Target, a restriction endonuclease type IV Mrr domain-containing protein from a marine sediment metagenome: MNANRDKGHRFELKIINELKEQGFNAVSSRSESKSMDDKGVDIISDYPFFIQCKNTIRLPEPYKIFMKMPPDKPPIIIWTKNYKEDLVILRKEKSP

Starting binder, an antibody Fv: VH: EVQLVESGGGLVQPGGSLRLSCAASGFTLSFYEIHWVRQAPGKGLEWVGWIIAFVGSTNYADSVKGRFTISADTSKNTAYLQMNSLRAEDTAVYYCARRLNGLLKNGKPERSRDYWGQGTLVTVSS VL: DIQMTQSPSSLSASVGDRVTITCRASQDIIYFLAWYQQKPGKAPKLLIYSADTLQSGVPSRFSGSGSGTDFTLTISSLQPEDFATYYCQQRLSTRWTFGQGTKVEIK

Computed backbone of the complex, before any changes:
Amino acid sequence: MNANRDKGHRFELKIINELKEQGFNAVSSRSESKSMDDKGVDIISDYPFFIQCKNTIRLPEPYKIFMKMPPDKPPIIIWTKNYKEDLVILRKEKSP
Amino acid sequence: EVQLVESGGGLVQPGGSLRLSCAASGFTLSFYEIHWVRQAPGKGLEWVGWIIAFVGSTNYADSVKGRFTISADTSKNTAYLQMNSLRAEDTAVYYCARRLNGLLKNGKPERSRDYWGQGTLVTVSS
Amino acid sequence: DIQMTQSPSSLSASVGDRVTITCRASQDIIYFLAWYQQKPGKAPKLLIYSADTLQSGVPSRFSGSGSGTDFTLTISSLQPEDFATYYCQQRLSTRWTFGQGTKVEIK
């Protein structure tokens, strides 16, 4: 954990801890569900969105990312770069 | 103060329709997961479905899929349960419930609280 | 769907008794388990979430434990206001499912 080899894992843990502080359940898909991890869901949670965490200098590709994710909940990307504030990418509200 | 108030319950014949309302106050409904849960007289809790109005997502229990529709009117801060093709086994008290918004708010995270309305009775009988 | 089985379906107890209610999930739900208390004519009230975390305002005589498939709600010293029906709920799936309930009655 003190190795600097995966800043993406540290960002994911930050988001998991934010969810837990709010009373949501949250665990890493990497440790708990390879199938969800393979679909781009990084956090297993009762939060109402499927979550991918990105800590990257380049802008994520949201259309490609969202296409892989399961349909049971709407997808969300939480993105940061270089200690900047977190940004959220999600689909626009659908008309009923 | 966070409140949810269900309304629109009543007596209806089998095959009929009824629309329930879940009026929200003290929070912006569209950013929250709103669930419908029902309880037949003397029975346990049964999940019916949910909506996240902000993105227009819904999900339904198999027992009601195709007959019930959950929607929201964000201008009225109200969720709806449209019940069609009603059956006797749909007789229940219907609750709406809210879960916290999680990652979409700036500022200090709040502890999770489930808020439930008082329920509205739907009776399906000849 | 994930099925939740509670045991017992009812029990009789006296004030001061230690009460234990169990809940089993049909598959591993990690710790994504909540407990509710419901009194007649009232909406359910959340007691415990994340298997073992007390909701704000819930007395410390309530405790939860377990992970995976087996979970327990314990009331260490039953009080008059604790006579109610208790439900477990899984929160791993967005398609919530509840246990059938456990009614705790006065002996």
């Amino acid at each position: 954990m003190n190795a600097n080899r995966d800043k993406g894992h540290r960002f994911e843990l930050k988001i998991i801890n934010e969810l837990k502080e709010q009373g949501f359940n949250a665990v890493s898909s990497r440790s708990e569900s390879k199938s969800m991890d393979d679909k781009g869901v990084d956090i297993i949670s009762d939060y109402p969105f499927f979550i991918q965490c990105k800590n990257t200098i380049r802008l994520p590709e949201p259309y490609k990312i969202f296409m892989k994710m399961p349909p049971d909940k709407p997808p969300i990307i939480i993105w940061t770069k270089n200690y900047k504030e977190d940004l959220v990418i999600l689909r626009k509200e659908k008309s009923p | 103060e966070v409140q949810l108030v269900e309304s629109g319950g009543g007596l209806v014949q089998p095959g009929g329709s009824l629309r329930l309302s879940c009026a929200a106050s003290g929070f912006t409904l569209s950013f929250y997961e709103i669930h419908w849960v029902r309880q037949a007289p003397g029975k346990g809790l049964e999940w019916v479905g949910w909506i996240i109005a902000f993105v227009g997502s819904t999900n339904y229990a198999d027992s009601v899929k195709g007959r019930f529709t959950i929607s929201a009117d964000t201008s009225k801060n109200t969720a709806y349960l449209q019940m069609n093709s009603l059956r006797a086994e749909d007789t229940a008290v219907y609750y709406c419930a809210r879960r916290l918004n999680g990652l979409l708010k700036n500022g200090k995270p709040e502890r999770s609280r489930d808020y439930w309305g008082q329920g509205t009775l739907v009776t399906v009988s000849s | 769907d994930i099925q939740m089985t509670q045991s017992p379906s009812s029990l009789s107890a006296s004030v001061g008794d230690r009460v234990t209610i169990t809940c089993r999930a049909s598959q591993d739900i990690i710790y994504f388990l909540a407990w509710y208390q419901q009194k007649p004519g009232k909406a359910p009230k959340l007691l415990i979430y994340s298997a073992d975390t007390l909701q704000s305002g819930v007395p410390s005589r309530f405790s939860g434990s377990g992970s995976g498939t087996d979970f327990t709600l314990t009331i260490s010293s039953l009080q008059p206001e604790d006579f109610a029906t208790y439900y477990c709920q899984q929160r791993l799936s967005t398609r919530w499912t509840f246990g059938q309930g456990t009614k705790v009655e006065i002996k």

The site spans a helix carrying Glu18 to Gln22, a stretch from Gly23 to Val27, a strand and loop from Ile44 to Phe49, and outlying residues such as Pro74. Binder residues are marked heavy or light and numbered sequentially along each chain; unmarked residues are the target's. Every structure and outcome here is computed, and nothing was measured. Each trial is compared with the parent, the best design so far.

## Trial 1

Q: Heavy Arg99, in CDR-H3, forms a salt bridge with Asp46 and lies against Phe24. Light Ile30, in CDR-L1, meets Val27 and Glu32. Is heavy R99N with light I30R predicted to outperform the parent at binding?

A: No, it underperforms badly, with no reliable pose. Asparagine is too short and uncharged to keep the salt bridge, and arginine may suit Val27 poorly. Either swap could be responsible.

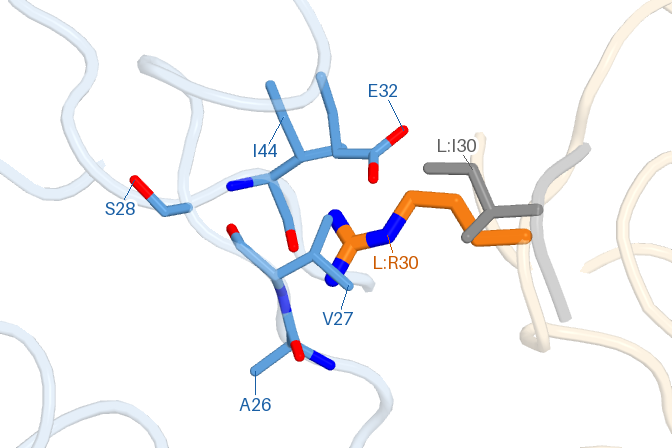
Light I30R near Val27, Glu32 and Ile44, laid onto the parent's pose, with the old side chain gray, the new one orange and target residues blue. The close-ups each come from a single predicted structure, whose polar contacts are dashed; the description keeps to bonds found in a majority of the models.

## Trial 2

Q: Light Phe32 covers Asn25, Ala26, Val27, Ile44 and Ser45, while light Thr94 rests on Lys73. Does light F32Q/T94D improve predicted binding?

A: No, it is a large regression, and the binder cannot be placed confidently. Aspartate might complement Lys73, but trading a broad ring for a polar amide probably leaves Val27 and Ile44 poorly covered.

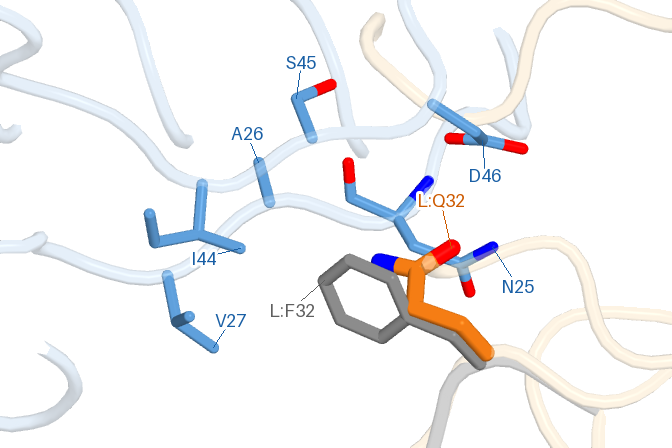
Light F32Q beside Asn25, Val27 and Ile44, laid onto the parent's pose.

## Trial 3

Q: Heavy Arg99 pairs with Asp46, and light Ser50 hydrogen-bonds to Asn25. Would heavy R99K with light S50T be worth keeping?

A: No, predicted binding declines sharply and the pose becomes uncertain. Charge and hydroxyl both survive, so shape may matter: lysine lacks arginine's flat, forked tip, and threonine adds a methyl group near Asn25.

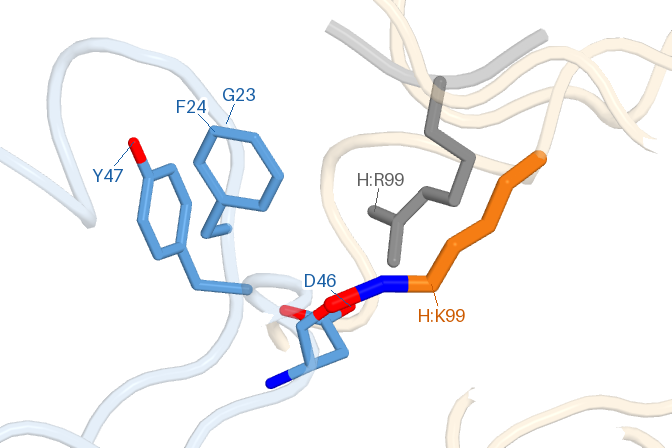
Heavy R99K with Phe24, Asp46 and Tyr47.

## Trial 4

Q: Heavy Asn59 grazes Asp72, light Tyr49 in the framework lies on Gly23, and light Arg91 sits against Asp46. Is heavy N59G with light Y49F/R91K neutral for predicted binding?

A: No, it is strongly detrimental, leaving no trustworthy pose. Another arginine beside Asp46 has become lysine, which is suggestive, but the lost hydroxyl or the flexible glycine could also contribute.

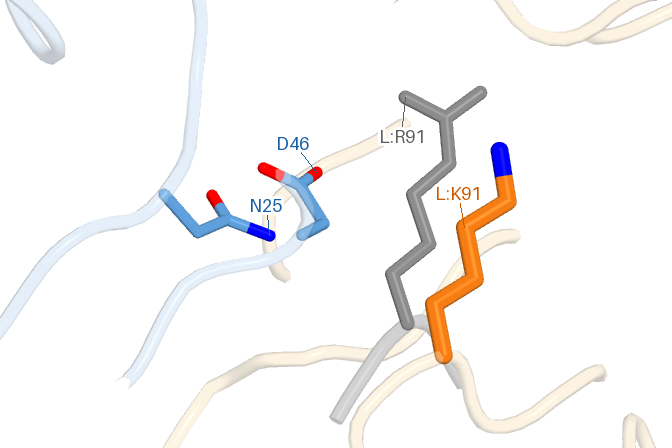
Light R91K with Asn25 and Asp46.

## Trial 5

Q: Heavy Val55, in CDR-H2, nestles against Phe49 and Pro74. Heavy Leu104 only brushes Tyr47, Ile76, Val88 and Leu90. Quick check on heavy V55I/L104V: predicted gain, loss or wash?

A: A large loss, with no dependable pose. Both swaps are mild and stay hydrophobic, and the contacts do not explain the size of the drop.

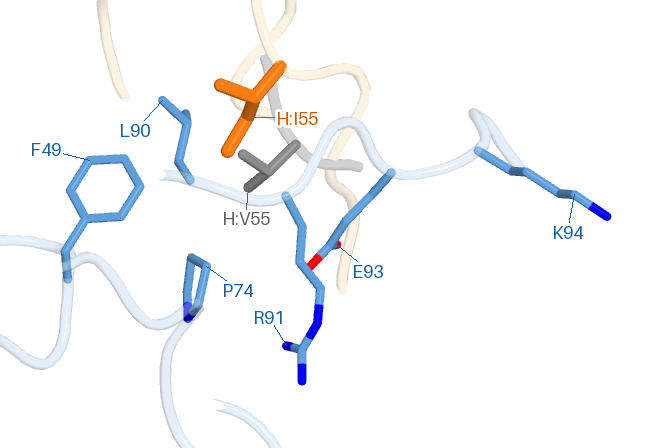
Heavy V55I among Phe49, Pro74 and Leu90.

## Trial 6

Q: Heavy Gly56 just reaches Lys94, and heavy Leu100 leans on Gln22 and Phe24. Is heavy G56Y/L100N predicted to disrupt association?

A: No, association is promoted, and this becomes the parent. Heavy Tyr56 lies along Lys94, Ser95 and Pro96, while heavy Asn100 only skims Phe24. The ring's added surface may help, as may a polar residue near the end of the target's helix.

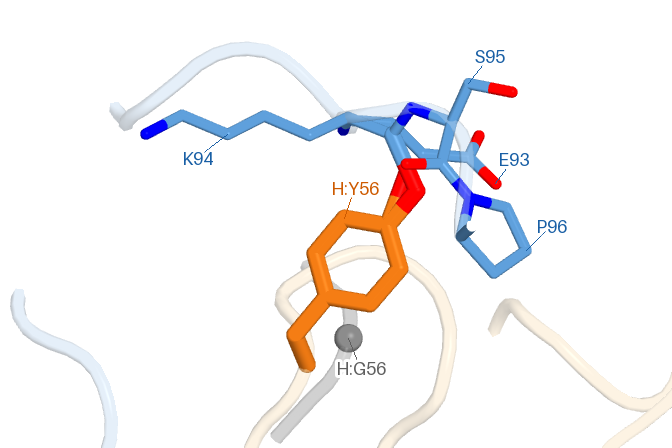
Heavy G56Y beside Lys94, Ser95 and Pro96.

## Trial 7

Q: Heavy Gly102 now only brushes Tyr47, and light Trp96 has no steady target contact. Is heavy G102I with light W96F expected to outperform the parent?

A: Yes, it outperforms, and both swaps carry forward. Heavy Ile102 makes a backbone hydrogen bond to Tyr47 and presses on Pro48 and Phe49, while light Phe96 grazes Asp46. Heavy Leu103 and Leu104 engage Gln22, though some CDR-H2 contacts lapse, including heavy Tyr56 on Lys94. A greasy side chain where there was none plausibly suits these nonpolar rings.

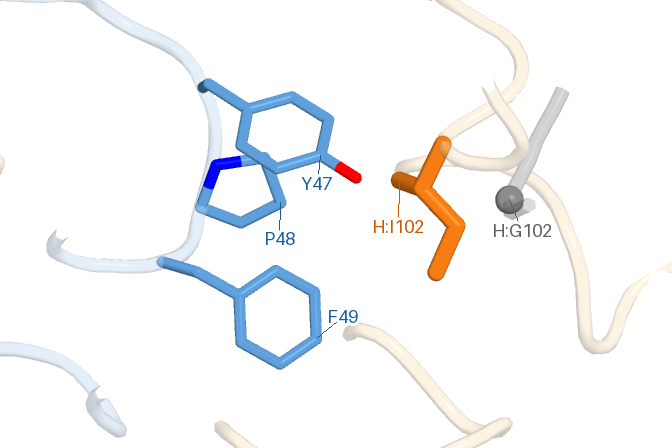
Heavy G102I with Tyr47, Pro48 and Phe49, the parent laid onto the variant's pose.

## Trial 8

Q: Heavy Ser57 rests on Pro74, heavy Asn101 has a backbone hydrogen bond to Gln22, and heavy Ser112 lies on Gly23. Does heavy S57T/N101R/S112N represent a predicted improvement?

A: No, it is a severe regression without a credible pose. Every swap adds bulk, so crowding is a reasonable guess, though its location is unclear.

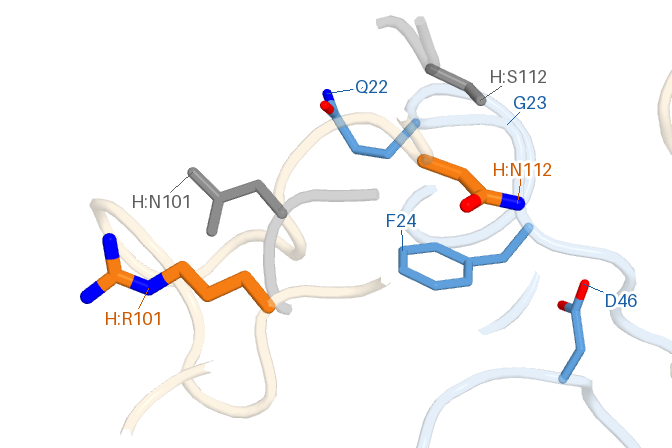
Heavy S112N and N101R near Gln22, Gly23 and Phe24.

## Trial 9

Q: Heavy Arg99 still bridges to Asp46, and heavy Leu104 now sits against Leu19, Gln22 and Tyr47. Would heavy R99N/L104M be worth adopting?

A: No, predicted binding falls steeply and no pose is convincing. Every variant lacking heavy Arg99 has fared this way despite different accompanying swaps. That points to its salt bridge, although methionine may also fit less snugly than leucine.

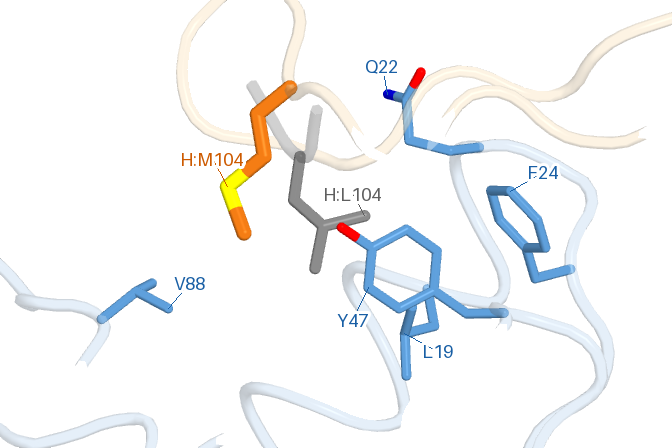
Heavy L104M among Leu19, Gln22 and Tyr47.

## Trial 10

Q: Heavy Ile52 contacts Pro48, and heavy Glu110 lightly touches Gln22. Is heavy I52L/E110S a neutral change in predicted binding?

A: No, it is beneficial, and becomes the parent. Heavy Leu52 reaches Phe49 as well as Pro48, and heavy Ser110 skims Glu21, Gln22 and Gly23. Heavy Trp50 also settles on Pro48, and heavy Ile102 on Tyr47. Leucine's branching may fit better, and removing a negative charge near Glu21 may ease repulsion.

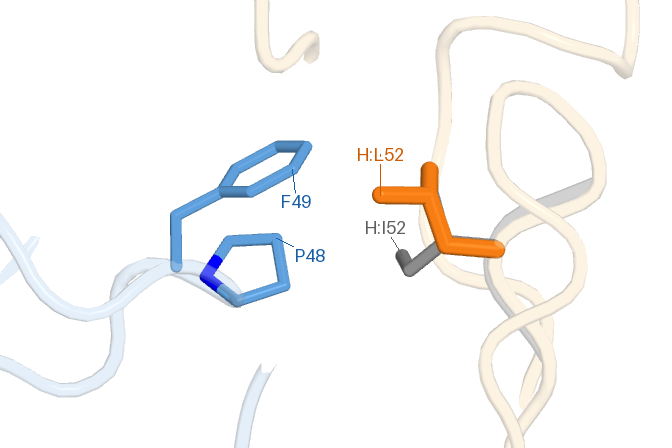
Heavy I52L against Pro48 and Phe49.

## Trial 11

Q: Heavy Lys105 grazes Glu21, and heavy Ser112 now only brushes Gln22 and Gly23. Light Tyr31 lies on Asn25 and Val27 and hydrogen-bonds to the Ala26 backbone. Heavy K105G/S112P with light Y31N: predicted gain, loss or wash?

A: A gain, and all three carry forward. Light Asn31 hydrogen-bonds to Asn25 through both backbone and side chain, heavy Pro112 sits on Gly23, and heavy Gly105 just reaches Glu18. Light Ser50 trades its hydrogen bond to Asn25 for simple contact, and light Phe32 meets Asp46 as light Arg91 withdraws. Amide pairing and a stiffer CDR-H3 are both plausible contributors.

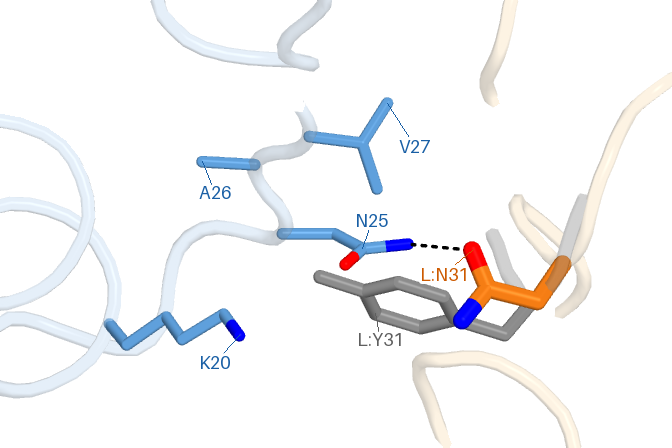
Light Y31N beside Asn25, Ala26 and Val27.

## Trial 12

Q: Heavy Asn101 now skims Gln22 and Phe24, while light Phe32 spans Asn25, Val27, Ile44, Ser45 and Asp46. Does heavy N101Q with light F32V disrupt the modelled association?

A: Yes, association weakens, and the parent stays. Heavy Gln101 touches the same residues as lightly as before, but light Val32 keeps only Asn25, and light Asn31 loses its backbone hydrogen bond. Valine seems too small to cover the patch.

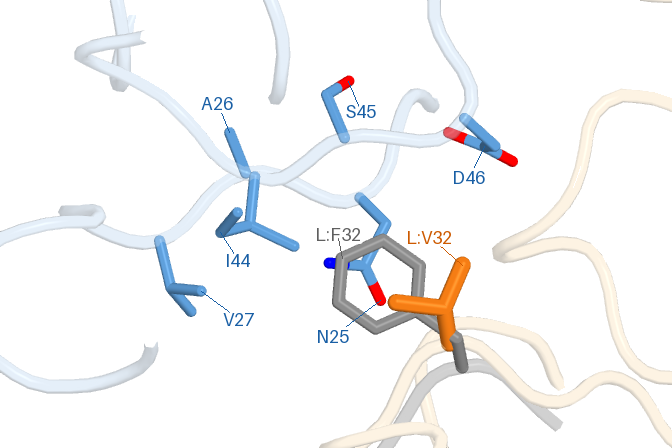
Light F32V with Asn25, Val27, Ile44, Ser45 and Asp46.

## Trial 13

Q: Heavy Leu29, in CDR-H1, has no steady target contact, and heavy Asn101 grazes Gln22 and Phe24. Is heavy L29I/N101Q predicted to outperform the parent?

A: No, they perform about alike, so the parent stays. Both new residues remain as peripheral as the old ones. Since heavy N101Q appears tolerated, light F32V probably caused the previous trial's loss.

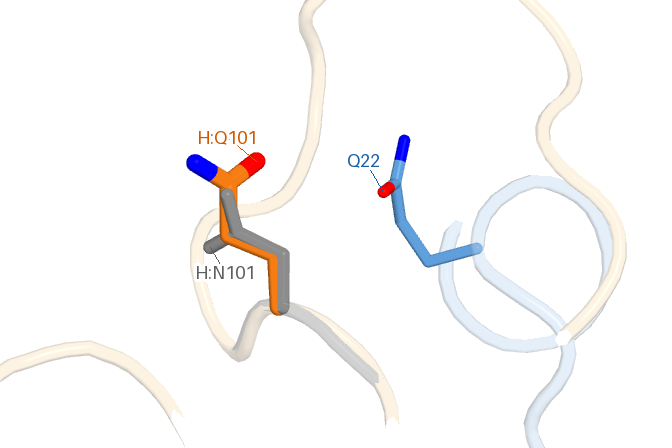
Heavy N101Q near Gln22.

## Trial 14

Q: Heavy Glu33 lies against Pro48, and heavy Leu104 sits among Glu18, Leu19, Gln22 and Tyr47. Does heavy E33M/L104S improve predicted binding?

A: No, it is a regression. Heavy Met33 keeps Pro48, but heavy Ser104 retains only Gln22. Heavy Trp50 also leaves Pro48, and heavy Arg99 loses its hydrogen bond to the Asp46 backbone. Serine probably leaves a nonpolar hollow unfilled, though methionine may share the blame.

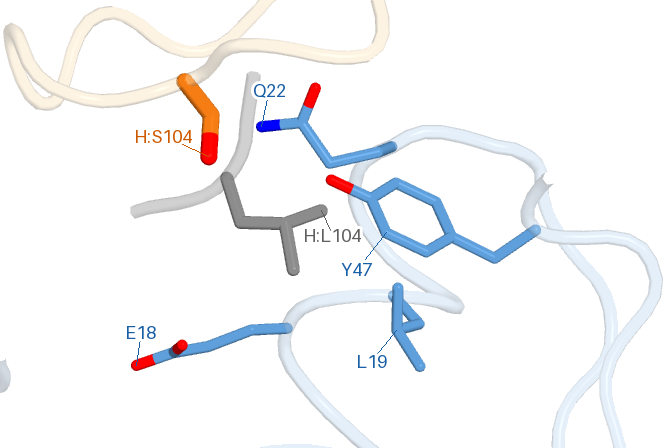
Heavy L104S among Glu18, Leu19, Gln22 and Tyr47.

## Trial 15

Q: Light Asn31 hydrogen-bonds to Asn25, and light Phe32 stretches from Asn25 and Val27 across to Asp46. Would light N31Y/F32P be worth keeping?

A: No, predicted binding declines greatly. Light Tyr31 lies on Asn25, Val27 and Ile44 without the hydrogen bonds, and light Pro32 keeps only Ile44, Ser45 and Asp46. Earlier parents tolerated the tyrosine, so proline is the stronger suspect: it removes the aromatic ring and constrains the backbone.

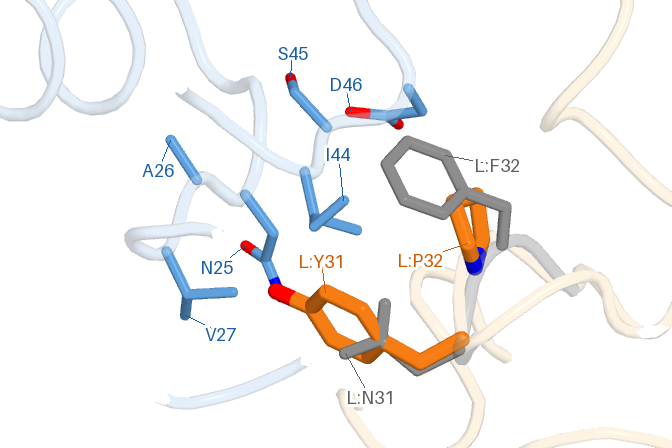
Light F32P and N31Y with Asn25, Val27 and Ile44, the parent laid onto the variant's pose.

## What the target wants

The best design comes from trial 11 and carries heavy I52L/G56Y/L100N/G102I/K105G/E110S/S112P and light Y31N/W96F. It is predicted to bind far better than the starting binder, with a confidently modelled interface.

Final design: VH: EVQLVESGGGLVQPGGSLRLSCAASGFTLSFYEIHWVRQAPGKGLEWVGWILAFVYSTNYADSVKGRFTISADTSKNTAYLQMNSLRAEDTAVYYCARRNNILLGNGKPSRPRDYWGQGTLVTVSS VL: DIQMTQSPSSLSASVGDRVTITCRASQDIINFLAWYQQKPGKAPKLLIYSADTLQSGVPSRFSGSGSGTDFTLTISSLQPEDFATYYCQQRLSTRFTFGQGTKVEIK

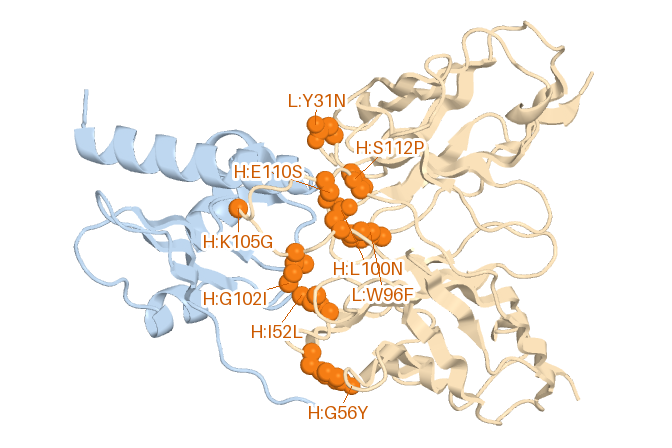
The final complex, with the target pale blue, the binder pale orange and side chains that differ from the start as orange spheres.

The predictions favor arginine at heavy 99 to pair with Asp46, and a broad aromatic ring at light 32 over Val27 and Ile44. They favor hydrophobic cover for Tyr47, Pro48 and Phe49 from heavy Trp50, Leu52, Val55 and Ile102, with heavy Leu104 tucked between Leu19 and Tyr47. From Glu21 to Asn25, compact residues do well: heavy Asn100, Ser110 and Pro112, and light Asn31.

The predictions disfavor replacing heavy Arg99, even with lysine, shrinking light Phe32 or heavy Leu104, and adding bulk at heavy 57, 101 and 112 together. Heavy 29 and 101 appear to tolerate conservative swaps. Because every trial combines swaps, each preference at a single position remains an inference.